Q: The target is the DNA repair protein RecO from Gammaproteobacteria: MMRNEVLHGYMIHHRKYREKSHIVHLFTQEYGRVDGILRQTPPPQYQPIRLQATGKSELKNFTKLEILNQPVFFFGDAFFAGFYLNEIVLRLCPLEEAMPQTFEQYQLTLLQLQQLSSHENPDFHEKIAA

The starting minibinder is: MSEIAKIIARIVRLEVELVALREEGEERDRIVEDLAKRRRRVFRRVGISPGSSLEAEIERILKSIVQ

Predicted starting complex, target first:
Amino acid sequence: MMRNEVLHGYMIHHRKYREKSHIVHLFTQEYGRVDGILRQTPPPQYQPIRLQATGKSELKNFTKLEILNQPVFFFGDAFFAGFYLNEIVLRLCPLEEAMPQTFEQYQLTLLQLQQLSSHENPDFHEKIAA
Amino acid sequence: MSEIAKIIARIVRLEVELVALREEGEERDRIVEDLAKRRRRVFRRVGISPGSSLEAEIERILKSIVQ
Repeated sequence: MMRNEVLHGYMIHHRKYREKSHIVHLFTQEYGRVDGILRQTPPPQYQPIRLQATGKSELKNFTKLEILNQPVFFFGDAFFAGFYLNEIVLRLCPLEEAMPQTFEQYQLTLLQLQQLSSHENPDFHEKIAA
Repeated sequence: MSEIAKIIARIVRLEVELVALREEGEERDRIVEDLAKRRRRVFRRVGISPGSSLEAEIERILKSIVQ
């Protein structure tokens, strides 16, 4: 049972649900994968967020969403790598089980993708030569 | 190793570790197959061919670290 539980993490997938709601799949520091209903525009993926979760079921009610950094842009290779990373977490991480080492690696990986994308300076041709 | 190759190696290591934690069975096999298709698309996109020396080297290094 979560009761206004403060969560920190990332939105990894979302879909529309009814007229003005979304089902949102999160990867969180405190509880690992958490799913819930959000009654506002969902946050972008790859952005750290904070929110509150309430509920007993595997589908929580999310409130008080806050996006914690400036927008970042993932281009080209970084975009595809990020999508693959999120699918790994979505499909392989159990619901509501904290995974602190995995979460740390997820964050490090996103930061590296962000840095690569921000420079827009691909070393693509160099890695092909191997 | 290029920057993107290093990042992809980290993602592959994470996949391998998480798969090892899942209970064996049909569900896990289906997930692994779906993720392999995704991985192949990413490799193709960034220029890492299936069976290439670069792909094999990444997998060898990751296997030795995980063991």

A: All structures and outcomes here come from computation, not from experimental measurement.

Q: Binder Ser49, in a loop, has no steady contact with the target. Is the Ser49Pro mutant predicted to bind better, worse or the same as the starting design, our incumbent?

A: About the same, so the incumbent stays. Proline makes no steady contact either, and the loop apparently accepts its rigid backbone.

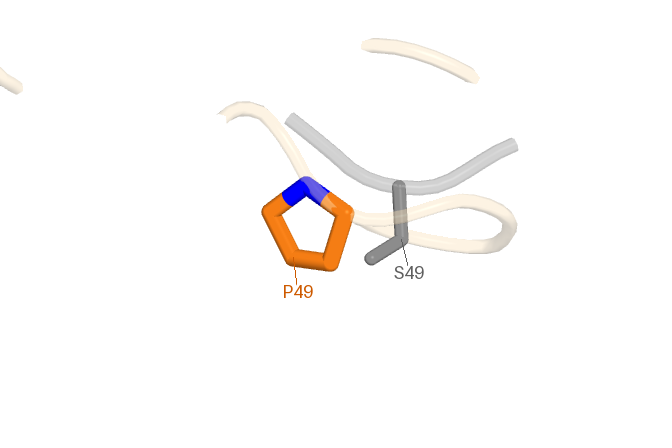
Ser49Pro, with the old side chain gray and the new one orange; target residues, blue in close-ups, are too distant to appear. Throughout, dashed lines are the polar contacts of just the one model drawn; the text counts only contacts that most of the models share.

Q: Arg10, on the binder's first helix, hydrogen-bonds to target Gln105 and Gln112 and rests against Thr109. Is predicted binding preserved in Arg10Gln?

A: Yes, essentially preserved, and the incumbent stands. Glutamine keeps only the bond to Gln112, suggesting that arginine's charge and longer reach are dispensable.

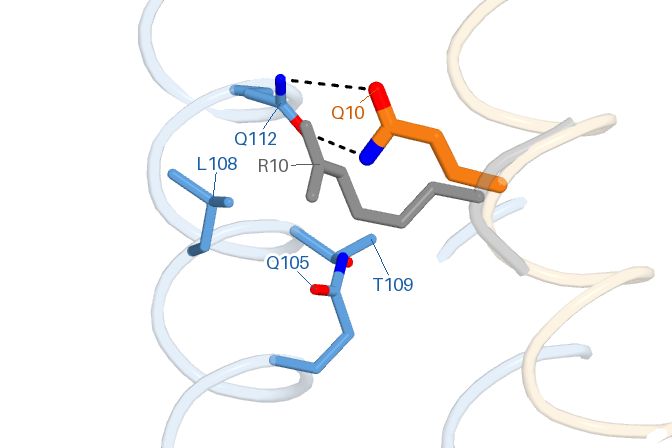
Arg10Gln with target Gln105, Leu108, Thr109 and Gln112.

Q: Arg38, on the binder's second helix, lies against target Glu87 and forms a salt bridge with it. Is Arg38Leu neutral in the predictions?

A: No, it's severely detrimental and is discarded. The mutant cannot be placed on the target with confidence. Leucine offers Glu87 no countercharge, so the lost salt bridge is a likely cause.

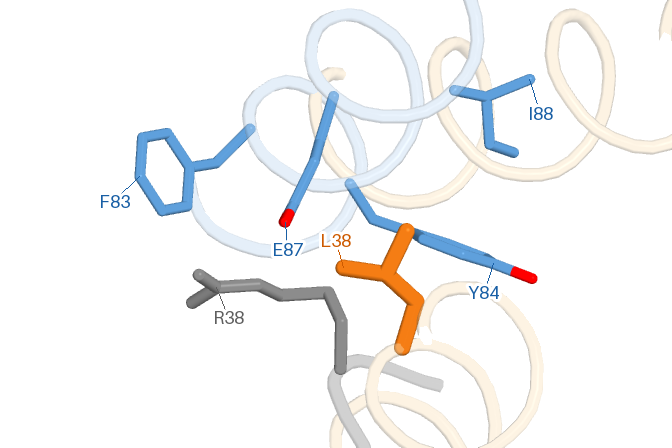
Arg38Leu laid onto the earlier design's pose, with target Phe83, Tyr84, Glu87 and Ile88.

Q: Glu15, on the first helix, hydrogen-bonds to target Tyr84 and touches Ile88. Does Glu15Pro make a better or worse predicted binder?

A: A far worse one, so Glu15 stays. No reliable bound arrangement emerges. Proline removes the hydrogen bond and tends to break helices, and either effect could be responsible.

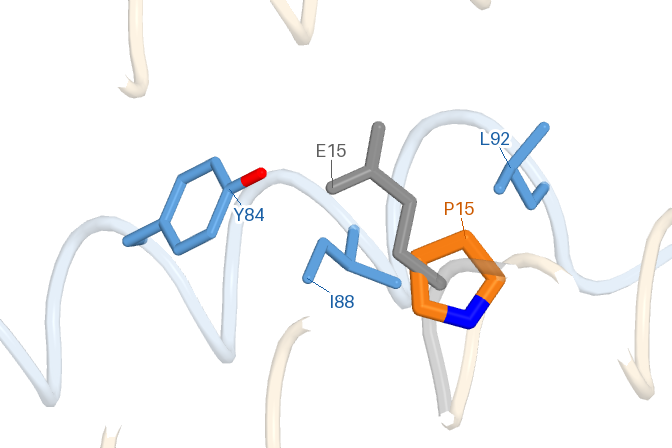
Glu15Pro with target Tyr84, Ile88 and Leu92.

Q: Asp34, on the second helix, forms a salt bridge with target Arg91. How does Asp34Glu compare with the incumbent?

A: Predicted binding is about the same, and the mutation is not kept. Glutamate still pairs with Arg91, whose flexible side chain probably accommodates either acid.

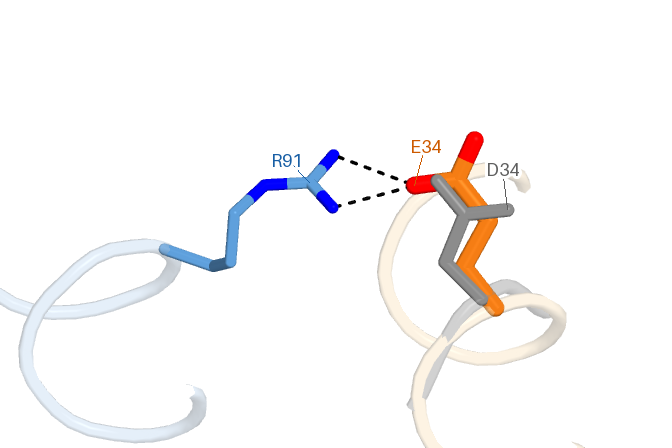
Asp34Glu with target Arg91.

Q: Further along that helix, Arg45 leans on target Phe80. Does Arg45Lys preserve modelled binding?

A: Yes, essentially, which leaves the incumbent in place. Lysine also meets Phe80, and a long, positive side chain of either kind seems to suit the aromatic ring.

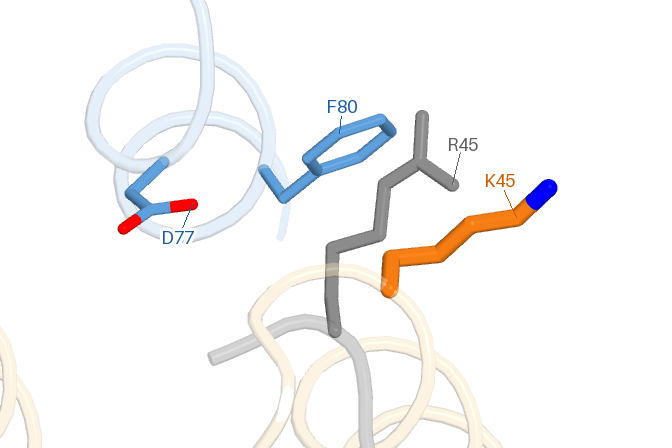
Arg45Lys with target Asp77 and Phe80.

Q: Ile11, on the first helix, nestles among target Ala81, Tyr84, Leu85 and Thr109. Is Ile11Val a neutral change?

A: Yes, it is predicted to be neutral, and Ile11 remains. The smaller valine reaches only Tyr84 and Leu85, which may be enough hydrophobic contact. Elsewhere, binder Arg22 gains a hydrogen bond to the backbone of target Arg91.

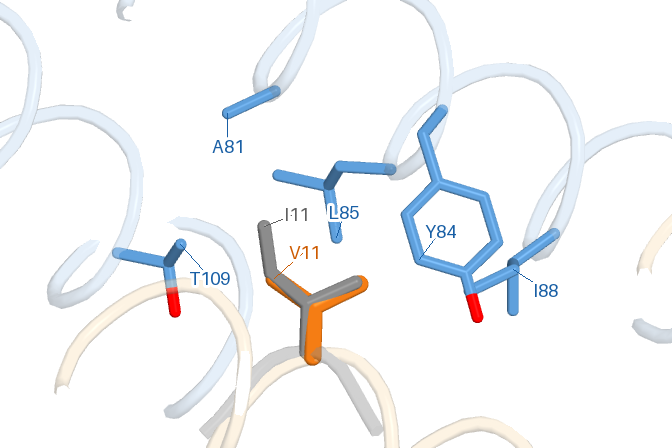
Ile11Val with target Ala81, Tyr84, Leu85, Ile88 and Thr109.

Q: Leu14, on the same helix, only grazes target Leu85 and Thr102. Does Leu14Tyr make a better or worse binder?

A: Neither; predicted binding stays comparable, and the incumbent holds. Tyrosine contacts target Leu85, Ile88, Thr102 and Gln105 and hydrogen-bonds to the Thr102 backbone. The cost of burying its polar hydroxyl may offset the extra contact.

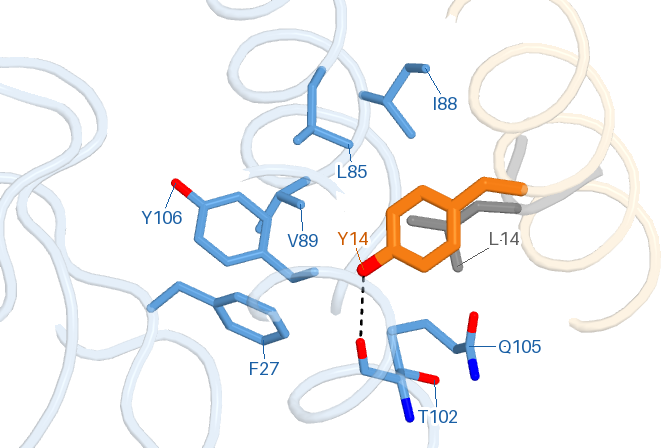
Leu14Tyr with target residues including Leu85, Ile88, Thr102 and Gln105.

Q: Ile4, early in the first helix, touches target Asp77 and Leu116. Is Ile4Arg better, worse or the same?

A: About the same by prediction, so it is not adopted. Arginine keeps both contacts and adds a salt bridge to Asp77. Competition from water may limit the value of that pairing.

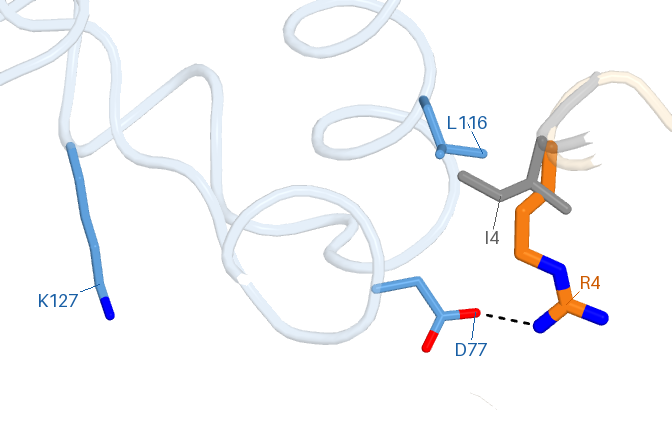
Ile4Arg with target Asp77, Leu116 and Lys127.

Q: Val46, on the second helix, also touches target Asp77. Is binding expected to be preserved in Val46Tyr?

A: Yes, essentially, with no change of incumbent. Tyrosine lies against Asp77 and hydrogen-bonds to the target backbone there and at Ala78. Binder Arg45 gains a salt bridge to Asp77 and Arg22 bonds to the backbone of target Arg91, but binder Ile4 loses touch with Asp77. These shifts may cancel out.

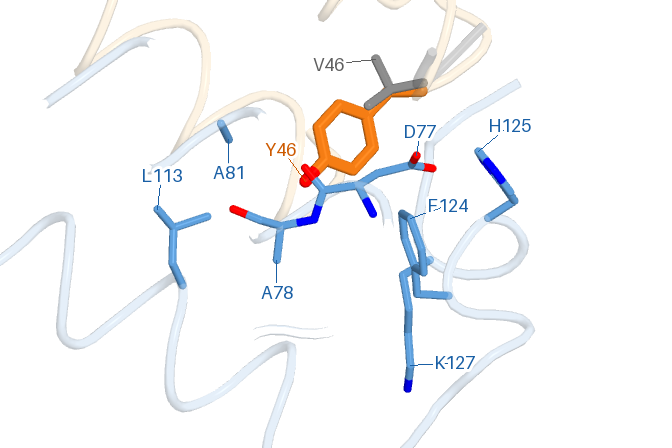
Val46Tyr with target residues including Asp77, Ala78 and Ala81.

Q: Back at binder Ile4, beside target Asp77 and Leu116, is Ile4Phe neutral?

A: Yes, neutral in the model, so isoleucine stays. The ring keeps both contacts and also reaches target Ala81. There seems to be room for bulk here, but little reward.

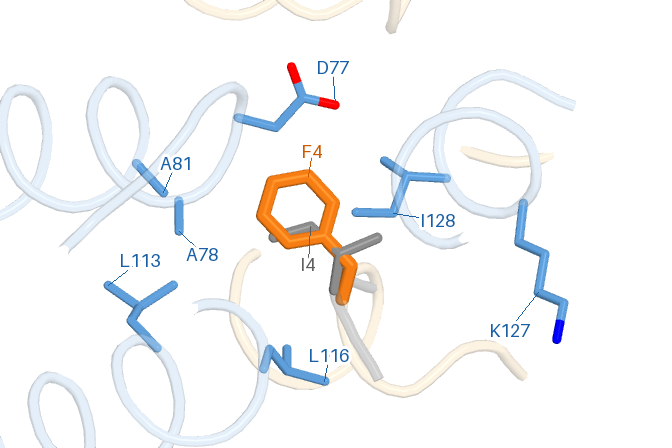
Ile4Phe with target residues including Asp77, Ala81 and Leu116.

Q: Arg39, on the second helix, rests on target Tyr84. Is Arg39Met expected to make a better or worse binder?

A: A worse binder, and it is dropped. Methionine still touches Tyr84, so contacts alone don't explain the loss. Arginine's positive charge may matter, perhaps through attraction to the aromatic ring.

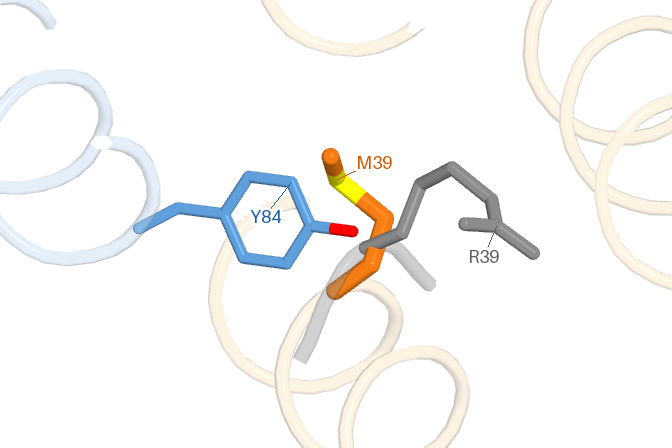
Arg39Met with target Tyr84.

Q: Ile31, on that helix, sits against target Arg91 and Leu92. Where does Ile31Val stand against the incumbent?

A: About level in predicted binding, so the incumbent continues. Valine keeps both contacts, suggesting that a smaller hydrophobic group suffices. Binder Arg22 again bonds to the backbone of target Arg91.

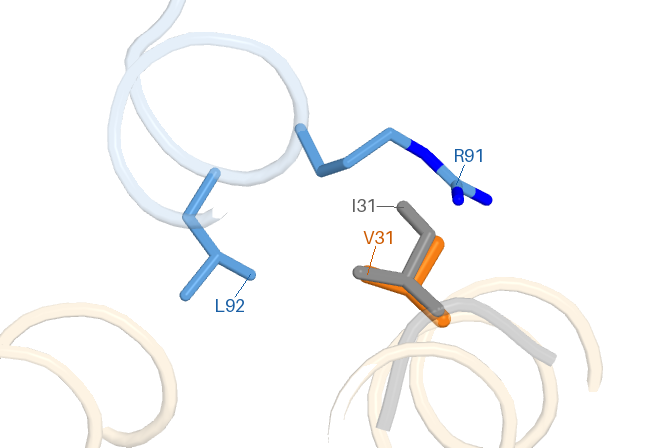
Ile31Val with target Arg91 and Leu92.

Q: Val12, on the first helix, just brushes target Tyr84. Is predicted binding preserved in Val12Ala?

A: Preserved and improved, making this mutant the new incumbent. Alanine likewise hardly meets Tyr84, but other contacts shift. Binder Ile8 now touches target Ala81, Arg22 bonds to the Arg91 backbone and Arg45 pairs with Asp77, while binder Ile7 loses target Leu116.

Alanine is smaller and more helix-friendly than valine, and may let the binder settle more closely. The Arg22 and Arg45 contacts also appear in neutral mutants, so they are unlikely to be the whole explanation.

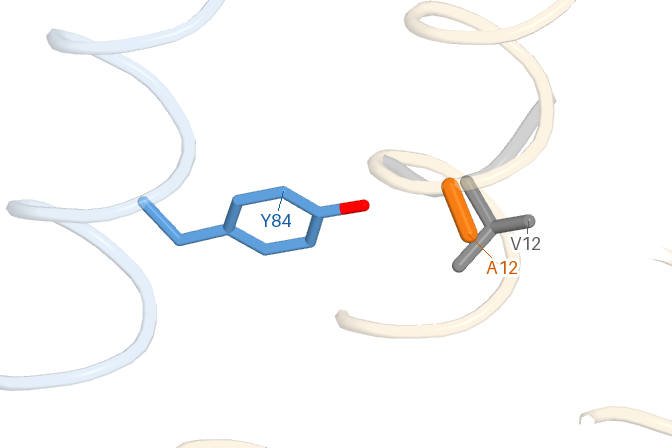
Val12Ala with target Tyr84.

Q: Ala5, also on the first helix, makes no lasting contact with the target. Is adding Ala5Gln neutral?

A: No, it's predicted to be beneficial, and the double mutant becomes the incumbent. Glutamine has no steady target contact either, so the contacts don't account for the gain. An indirect effect on the helix is possible.

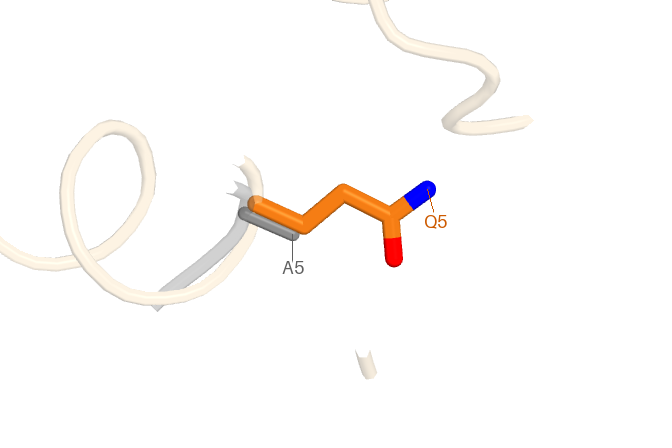
Ala5Gln, with no target residue close enough to be drawn.

Q: In this incumbent, binder Ile4 still touches target Asp77 and Leu116. Does Ile4Val make a better or worse binder?

A: Neither; modelled binding stays comparable, and Ile4 is retained. Valine holds both contacts. As with arginine and phenylalanine, the position appears indifferent to the exact side chain.

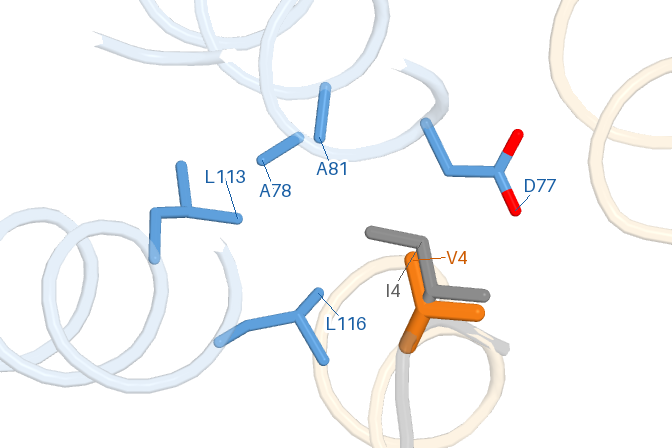
Ile4Val with target residues including Asp77 and Leu116.

Q: Binder Arg10 now hydrogen-bonds to target Gln105 and Gln112 and touches Leu108 and Thr109. In this background, is Arg10Gln better, worse or the same?

A: About the same in predicted binding, so Arg10 stays. Glutamine hydrogen-bonds to Thr109 and Gln112, while binder Arg22 gains contact with target Leu92. This polar patch seems to accept either hydrogen-bonding partner.

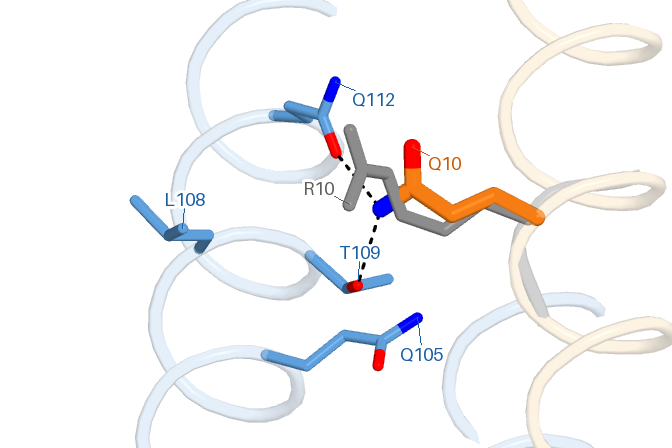
Arg10Gln in the double mutant, with target Gln105, Leu108, Thr109 and Gln112.

Q: Which design is best overall?

A: The one carrying Val12Ala and Ala5Gln. It is predicted to bind far better than the start, with a confidently modelled interface: MSEIQKIIARIARLEVELVALREEGEERDRIVEDLAKRRRRVFRRVGISPGSSLEAEIERILKSIVQ

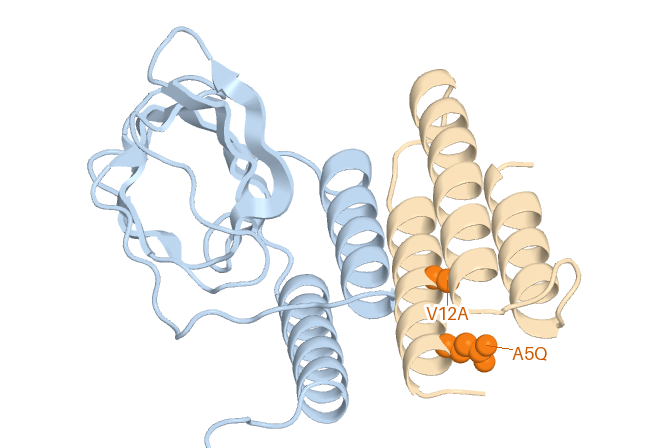
The final complex, with the target pale blue, the binder pale orange and the side chains at positions 5 and 12 as orange spheres.

Q: What does this target want from a binder?

A: The predictions favor two helices presenting a hydrophobic face. Binder Ile7, Ile8 and Ile11 cover the target patch around Ala81, Leu85, Leu113 and Leu116. Binder Leu14, Leu18, Val19, Ile31 and Leu35 gather around target Ile88 and Leu92, and Val42 meets Tyr84. Many of these are unmutated, so their roles are inferred from contacts; valine serves equally well at 11 or 31.

Among polar binder positions, the predictions favor arginine at 38 facing target Glu87, and Arg39 and Glu15 beside target Tyr84. Either acid works at 34 opposite target Arg91, arginine or lysine at 45, and arginine or glutamine at 10. Position 4 is permissive, while alanine at 12 and glutamine at 5 help, probably indirectly.

The changes to avoid are leucine at 38, methionine at 39 and proline within the helix at 15. Larger side chains at 4, 14 or 46 add contacts without improving predicted binding.